# Substitutions in a minibinder against the ISDvu5 transposase

The target was the ISDvu5 transposase from Chthoniobacter flavus, possibly a single domain of it.

Target sequence: MDAKELFTLALQLTPEWKVSDCQLDQEAHRLTLKLDFVAGSKFCAPGAEHQLLCPVHDTVEKSWRHLNFFQYQTELVARVPRVKTPEGKVVQVEVPWARPGSGFTLMFEAWAMLLCTQMPVLEVGALLGEEDTRLWRLVAHYVEAGAGAAQLDPSAPAADR

Starting binder sequence: VSLTELAEEFMKLWIIMQFEIYEALEEGVEDDEEEIERIEETAKELRKLAKEIFREIRRKFRRR

Predicted structure:
């Protein structure tokens, strides 16, 4: 098993995704993991209520900051499929490792948020090498989600209580 | 479980997984199925822990 297969396993990717390249830049202290979907894969449109799988319409390249690998900052880069909805709208699919619109993986967000509960956001930014503005936006996202769940919880009347 | 305890466990699992990956890269993974299984198990535990972290974060901010 080479490095690509090893990182595919470590990222717990769903079967339609794999690591297609690993690039280590020792001078920049950066590990780049390129992710690709398996040719012929179909995807659900975001918010689609059912398992209607659509073929790939086109792709857009996106990147996410992931957890460090030793001294290296890890970046995931992927060609993300876009699919056409029944209404004819072309939309980007959700990827298993990140929430829509985020520049961070879910794992990175979990760790960053945990640190933000333990120390000032400015110090977390220094530790992770991230702008404090980006971290505050991340905090705001999760604070809004938690506040909404406490007040209304319209998506899950009995859950998360 | 407190957020501090979750932070300690997350850091521990992430450190473990990094060394498991490093050792696998050095030794040539094709010949060690037990090593592959350890990485997979650690990765699954870390993902499970991340879900618990998000649940605790939502719970913390739900209280206003």
């Amino acid at each position: 098993m080479d490095a690509k297969e090893l990182f595919t396993l470590a990222l717990q990717l769903t079967p339609e995704w794999k690591v297609s390249d690993c690039q280590l830049d020792q001078e920049a202290h950066r590990l780049t993991l390129k992710l690709d979907f398996v040719a012929g894969s179909k995807f659900c449109a975001p918010g689609a209520e059912h398992q209607l799988l659509c073929p790939v319409h086109d792709t857009v390249e996106k990147s996410w900051r992931h957890l460090n690998f030793f001294q290296y900052q890890t970046e995931l880069v992927a060609r993300v499929p876009r699919v056409k909805t029944p209404e004819g709208k072309v939309v980007q699919v959700e990827v298993p490792w990140a929430r829509p619109g985020s520049g961070f993986t879910l794992m990175f967000e979990a760790w960053a948020m945990l640190l933000c509960t333990q120390m000032p956001v400015l110090e977390v930014g220094a530790l992770l090498g991230e702008e404090d503005t980006r971290l505050w936006r991340l905090v705001a996202h999760y604070v809004e989600a938690g506040a909404g769940a406490a007040q209304l919880d319209p998506s899950a009347p009995a859950a998360d209580r | 479980v407190s957020l501090t305890e979750l932070a300690e466990e997350f850091m521990k699992l992430w450190i473990i997984m990094q060394f498991e990956i490093y050792e696998a890269l050095e030794e040539g993974v094709e010949d060690d199925e037990e090593e592959i299984e350890r990485i997979e198990e650690t990765a699954k535990e870390l993902r499970k822990l991340a879900k618990e972290i998000f649940r605790e974060i939502r719970r913390k901010f739900r209280r206003r």

No experiments stand behind the structures or binding outcomes described here; all are computed predictions.

## Hydrophobic positions along the binder's helices

The first candidate changed the starting binder from L to F at position 46 and I to H at position 53. In helix 2, L46 had rested on target M107, and I53 on target A110 and L114. Binding-wise, the variant was predicted to be severely impaired. F46 turned to target L67, while H53 added target M113 and hydrogen-bonded to the backbone of A110 and L114. Binder L3 and L6 lost target L114, so the bulky rings may have disturbed neighboring packing.

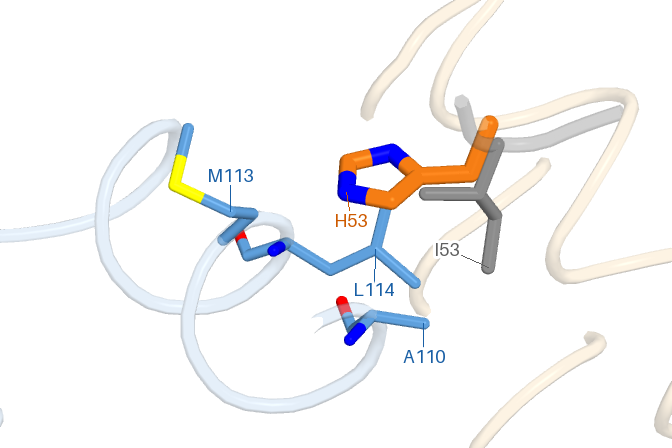
I to H at position 53 beside target A110, M113 and L114, with the old side chain gray, the new one orange and target residues blue. Here and below, any dashes link polar atoms that lie close in one sampled model; the text goes by what most predictions agree on, which may be fewer bonds.

The next candidate carried I to K at position 21 and L to D at position 46. In helix 1, I21 had touched target F7 and F69, while L46 met target M107. The modeled pair appeared to impair binding greatly. No reliable pose emerged. Burying charges against hydrophobic surfaces is costly, which probably mattered here, although either substitution could have been responsible.

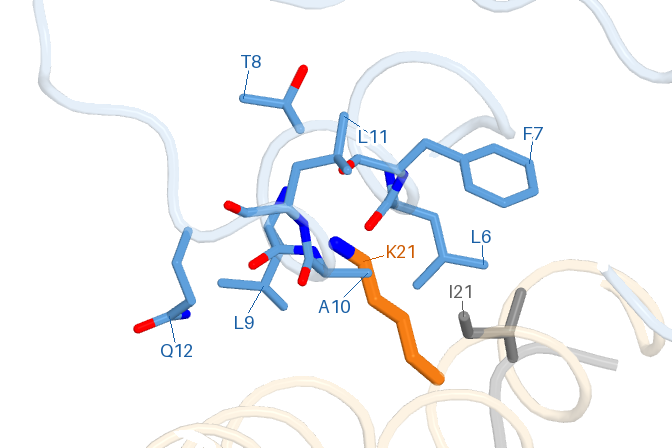
I to K at position 21, laid onto the parent's pose, near target L6, F7 and A10.

## Polar contacts and their neighbors

T to R at position 4 came with R to K at position 47. T4 had hydrogen-bonded to target Q118, and R47 to the backbone of target Q12. This variant was predicted to bind about as well as the parent sequence. Both bonds disappeared, leaving only glancing contacts. Neither seemed essential, perhaps because water can satisfy exposed polar groups equally well.

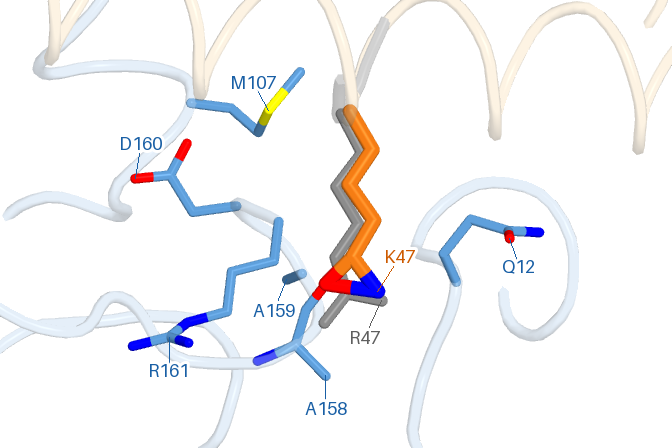
R to K at position 47, with target Q12 and M107.

Another candidate combined A to W at position 24 with R to K at position 58. A24 had sat against target L6, and R58 had grazed target G146. In the model, the variant engaged the target less strongly than the parent sequence did. W24 reached target M1 and D2 as well as L6, and K58 settled against G146. These added contacts did not explain the decline, though tryptophan may have been too large for its site.

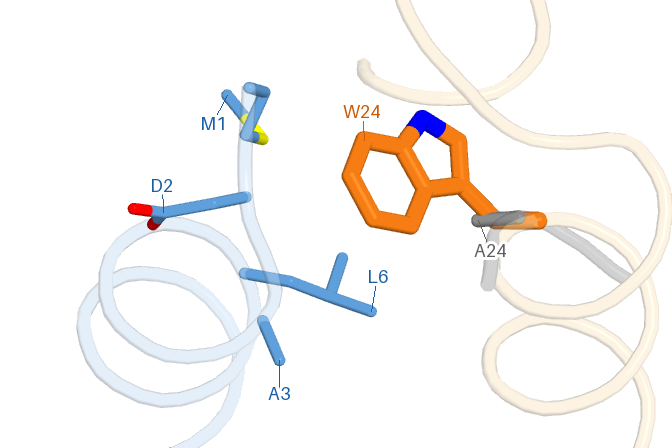
A to W at position 24, with target M1, D2, A3 and L6.

F to Y at position 10 was paired with R to A at position 47. F10 had nestled among target L67, M107 and W111, and R47 had bonded to the target's Q12 backbone. The computed verdict was neutral for binding. Y10 kept L67 and W111, added target A110 and L114, and hydrogen-bonded to the M107 backbone, which may have offset the cost of burying a hydroxyl. A47 made little contact, again suggesting that the arginine was dispensable.

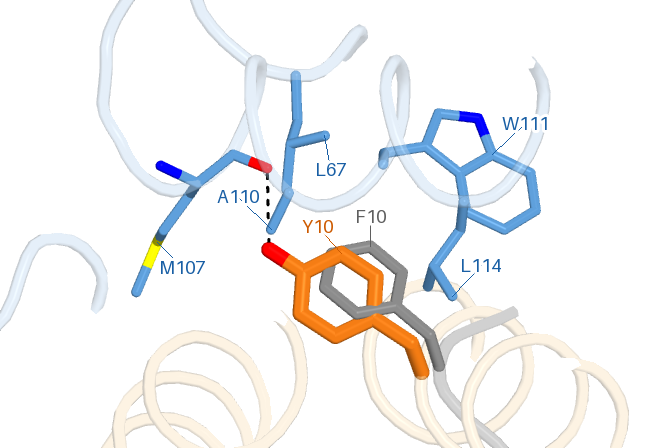
F to Y at position 10, among target L67, M107, A110, W111 and L114.

## The target's Y142 and F70 patches

Next came A to Y at position 43 and F to M at position 54. A43 had faced target A10 and Q12, while F54 spanned target L106, E109, A110 and Y142. Predicted binding was sharply impaired. Y43 added target L11, and M54 picked up target M113 but lost L106 and E109. A flexible methionine probably filled this patch less well than a flat ring, although crowding by Y43 could also have contributed.

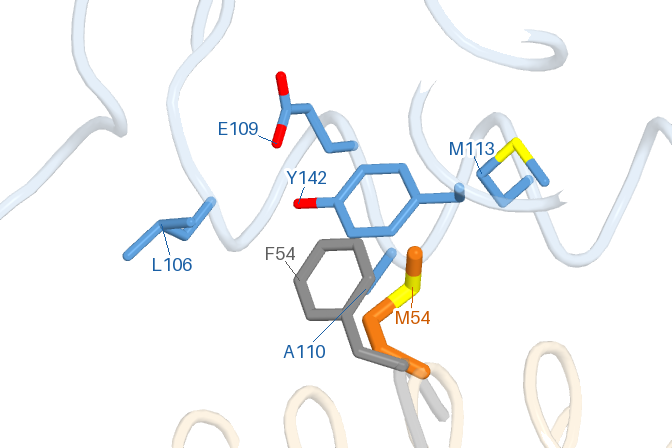
F to M at position 54, with target L106, E109, A110, M113 and Y142.

One candidate introduced Y to W at position 22 and E to D at loop position 30. Y22 had leaned on target F70, and E30 had brushed target M1. As modeled, the pair appeared to leave binding essentially unaffected. W22 touched target F69 as well as F70, and D30 remained peripheral. Either aromatic side chain seemed adequate to cover F70.

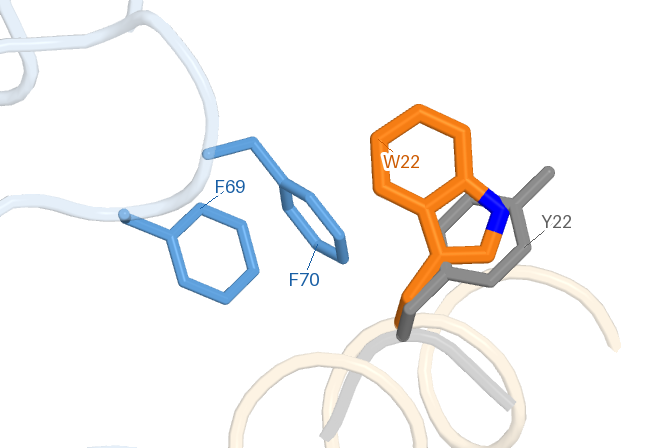
Y to W at position 22, beside target F69 and F70.

F to V at position 54 accompanied I to V at position 57. F54 had covered the patch from target L106 to Y142, and I57 had met target M113. This variant was expected to bind worse. V54 retained only target A110 and Y142, while V57 touched M113 and target T117. The shorter side chains probably left space unfilled, and valine is also a relatively poor helix former.

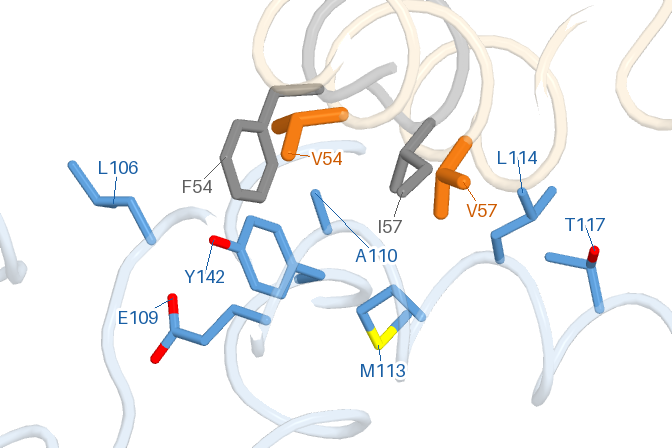
F to V at position 54 and I to V at position 57, with target L106, E109, A110, M113, T117 and Y142.

The following candidate had F to Y at position 19 and A to S at position 24. F19 had contacted target F70, and A24 target L6. The variant was predicted to engage the target about as strongly as the parent sequence did. Both contacts survived, presumably because each substitution added just a hydroxyl and largely preserved the shape.

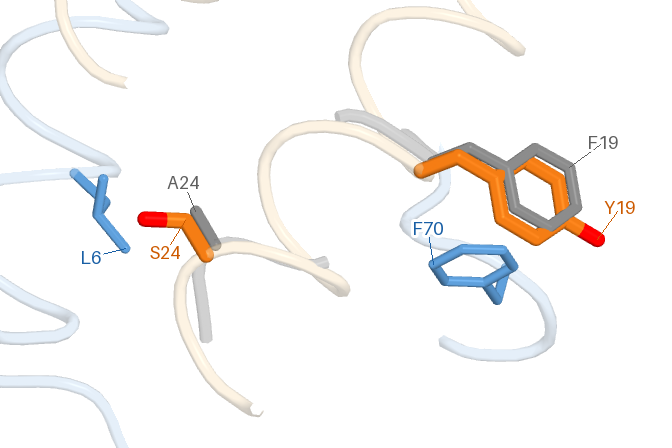
F to Y at position 19 and A to S at position 24, with target F70 and L6.

K to N at position 44 was tested with F to N at position 54. K44 had only skimmed target Q12, whereas F54 had lain across target L106, E109, A110 and Y142. The prediction was strongly destabilizing for binding. N44 stayed marginal, N54 lost L106 and E109, and binder F10 and L46 lost target M107. Every replacement of F54 had given up the same reach in a poorer candidate, suggesting that the ring mattered, though it was never changed alone.

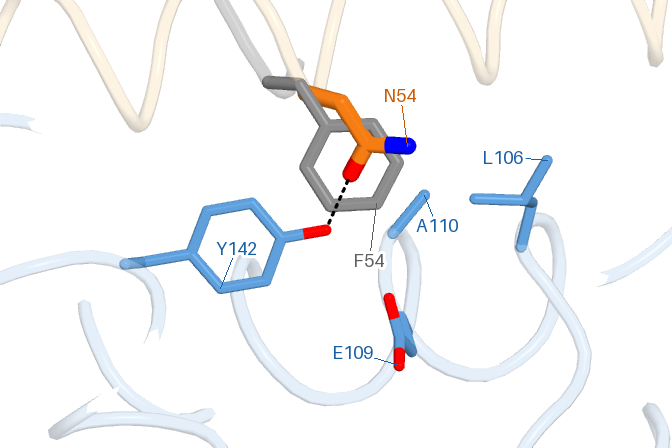
F to N at position 54, with target L106, E109, A110 and Y142.

## The target's M113–L114 and L6–A10 surfaces

A further candidate joined K to R at position 44 with I to L at position 57. K44 had lain at the fringe of target Q12, and I57 against target M113. Binding-wise, the model rated this variant improved, and it became the parent sequence. R44 still hardly met Q12 and L57 stayed on M113, but binder F61 gained target Y142. Leucine suits helices better than isoleucine or valine and may have seated this segment better, though the two substitutions were not separated.

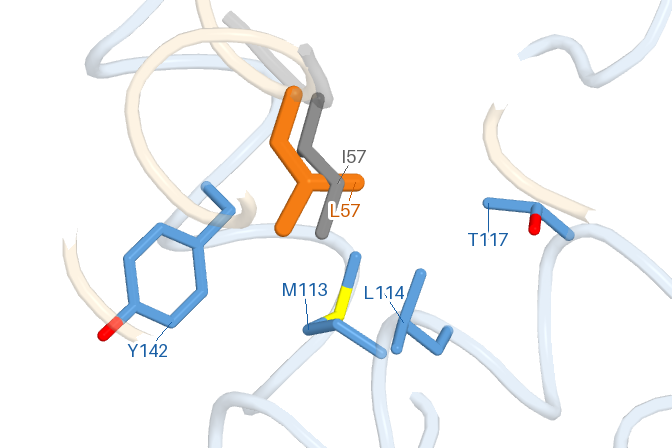
I to L at position 57, with target M113, L114, T117 and Y142.

The new parent received A to L at position 7 and I to Q at position 39. A7 had touched target L114, and I39 target A10. In the model, the pair appeared to weaken binding drastically. The pose shifted: L7 added target W111, Q39 moved to target M1 and L6, and binder T4 lost its hydrogen bond to target Q118. Extra bulk at a tight site, polarity at a hydrophobic one, or both may have displaced the binder.

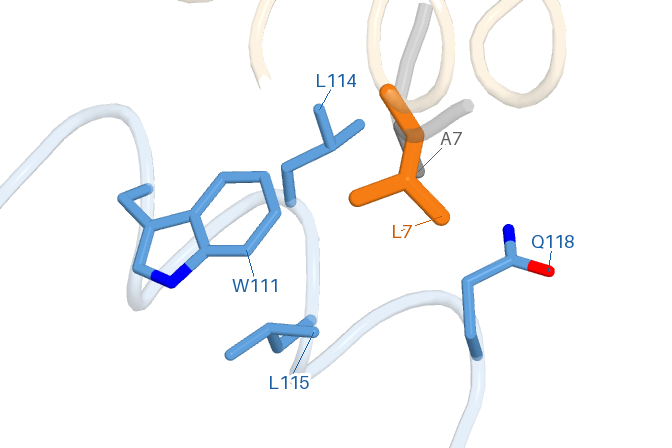
A to L at position 7, with target W111, L114, L115 and Q118.

I to L at position 21 arrived with I to S at position 53. I21 had contacted target F7 and F69, and I53 target A110 and L114. This variant was predicted to bind better, so it became the parent sequence. L21 kept both aromatic partners and added target L6 and A10. S53 touched only L114, which binder F10 now also reached. Leucine may have filled its hydrophobic site more fully, or serine may have freed room that histidine had not; neither could be credited alone.

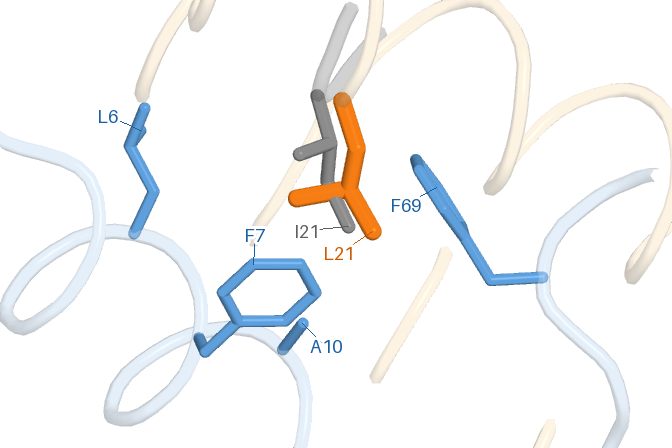
I to L at position 21, among target L6, F7, A10 and F69.

## The target's F69–F70 loop and the binder's ends

On that parent, Q to N at position 18 was combined with F to Y at position 61. Q18 had lain against target F69 and F70 and hydrogen-bonded to the F70 backbone, while F61 touched target M113, Y142 and V143. The variant was predicted to engage the target far less strongly than the parent sequence did. It had no dependable pose. The shorter asparagine might have missed the backbone, or the tyrosine hydroxyl might have fitted poorly.

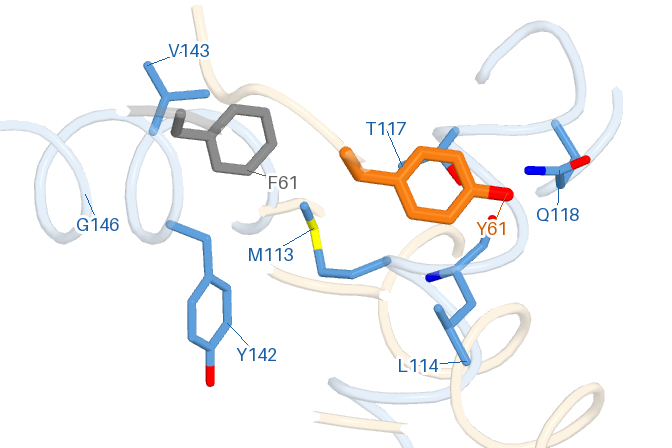
F to Y at position 61, laid onto the parent's pose, near target M113, Y142 and V143.

Q to N at position 18 was also tried with V to Y at loop position 29. Q18 had held the target's F69–F70 loop, while V29 had scarcely reached target M1. The computed verdict was heavily destabilizing for binding. The binder adopted a different pose, with N18 grazing target V143 and Y29 lacking any consistent partner. Losing glutamine's reach to the loop was a plausible cause.

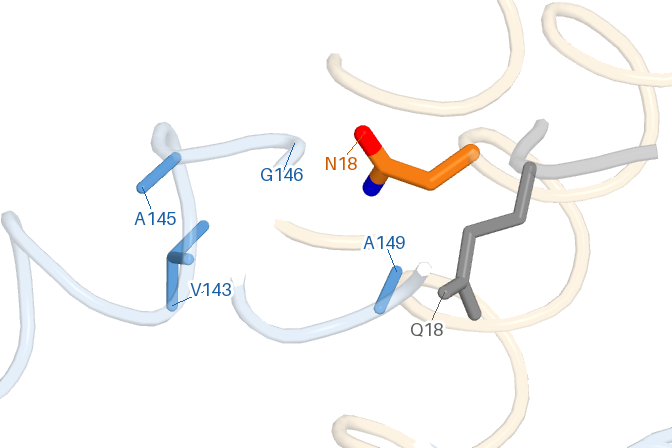
Q to N at position 18, with the parent binder laid onto the new pose, near target V143, A145, G146 and A149.

V to Y at position 29 was then paired with F to Y at position 61. V29 had been marginal to target M1, and F61 had met target M113, Y142 and V143. Predicted binding was essentially unchanged. Y29 stayed marginal, while Y61 kept V143 and reached target P157. Since these tyrosines were tolerated together, the shared asparagine at position 18 probably caused both preceding declines.

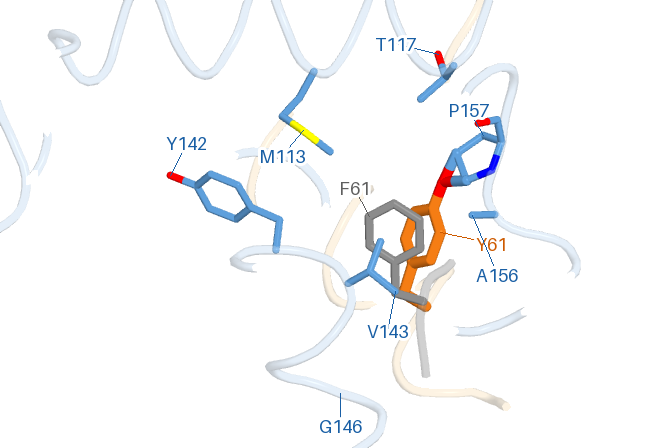
F to Y at position 61, with target M113, Y142, V143 and P157.

## The interface as a whole

The best design carried I to L at position 21, K to R at position 44, I to S at position 53 and I to L at position 57. It was predicted to bind better than the starting binder, with a confidently modeled interface.

Final binder sequence: VSLTELAEEFMKLWIIMQFELYEALEEGVEDDEEEIERIEETARELRKLAKESFRELRRKFRRR

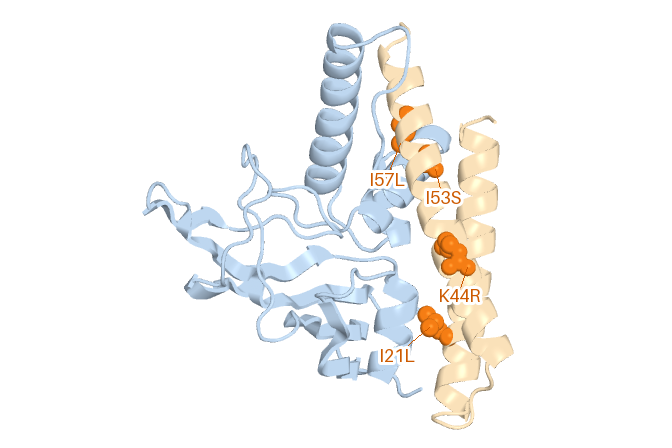
The final complex, with the target pale blue, the binder pale orange and side chains that differ from the start as orange spheres.

Overall, the predictions favored broad hydrophobic packing plus a precisely placed polar side chain: binder Q18, bonded to the target's F70 backbone. They favored phenylalanine at binder position 54, across target L106, E109, A110 and Y142, and leucines at positions 21, 46 and 57, against target F7 and F69, M107, and M113 respectively. Aromatic residues at binder positions 10, 19, 22 and 61 covered further hydrophobic surface and tolerated the ring swaps tried, while a small serine was accommodated at position 53. Binder W14, on target L67 and N68, was never varied, and the hydrogen bonds from positions 4 and 47 seemed optional.

The predictions argued most clearly against shortening Q18, followed by replacing F54. With less certainty, because substitutions came in pairs, they also disfavored charges at binder positions 21 and 46, polarity at 39, and larger side chains at 7, 24, 43, 46 and 53, even where these made new contacts.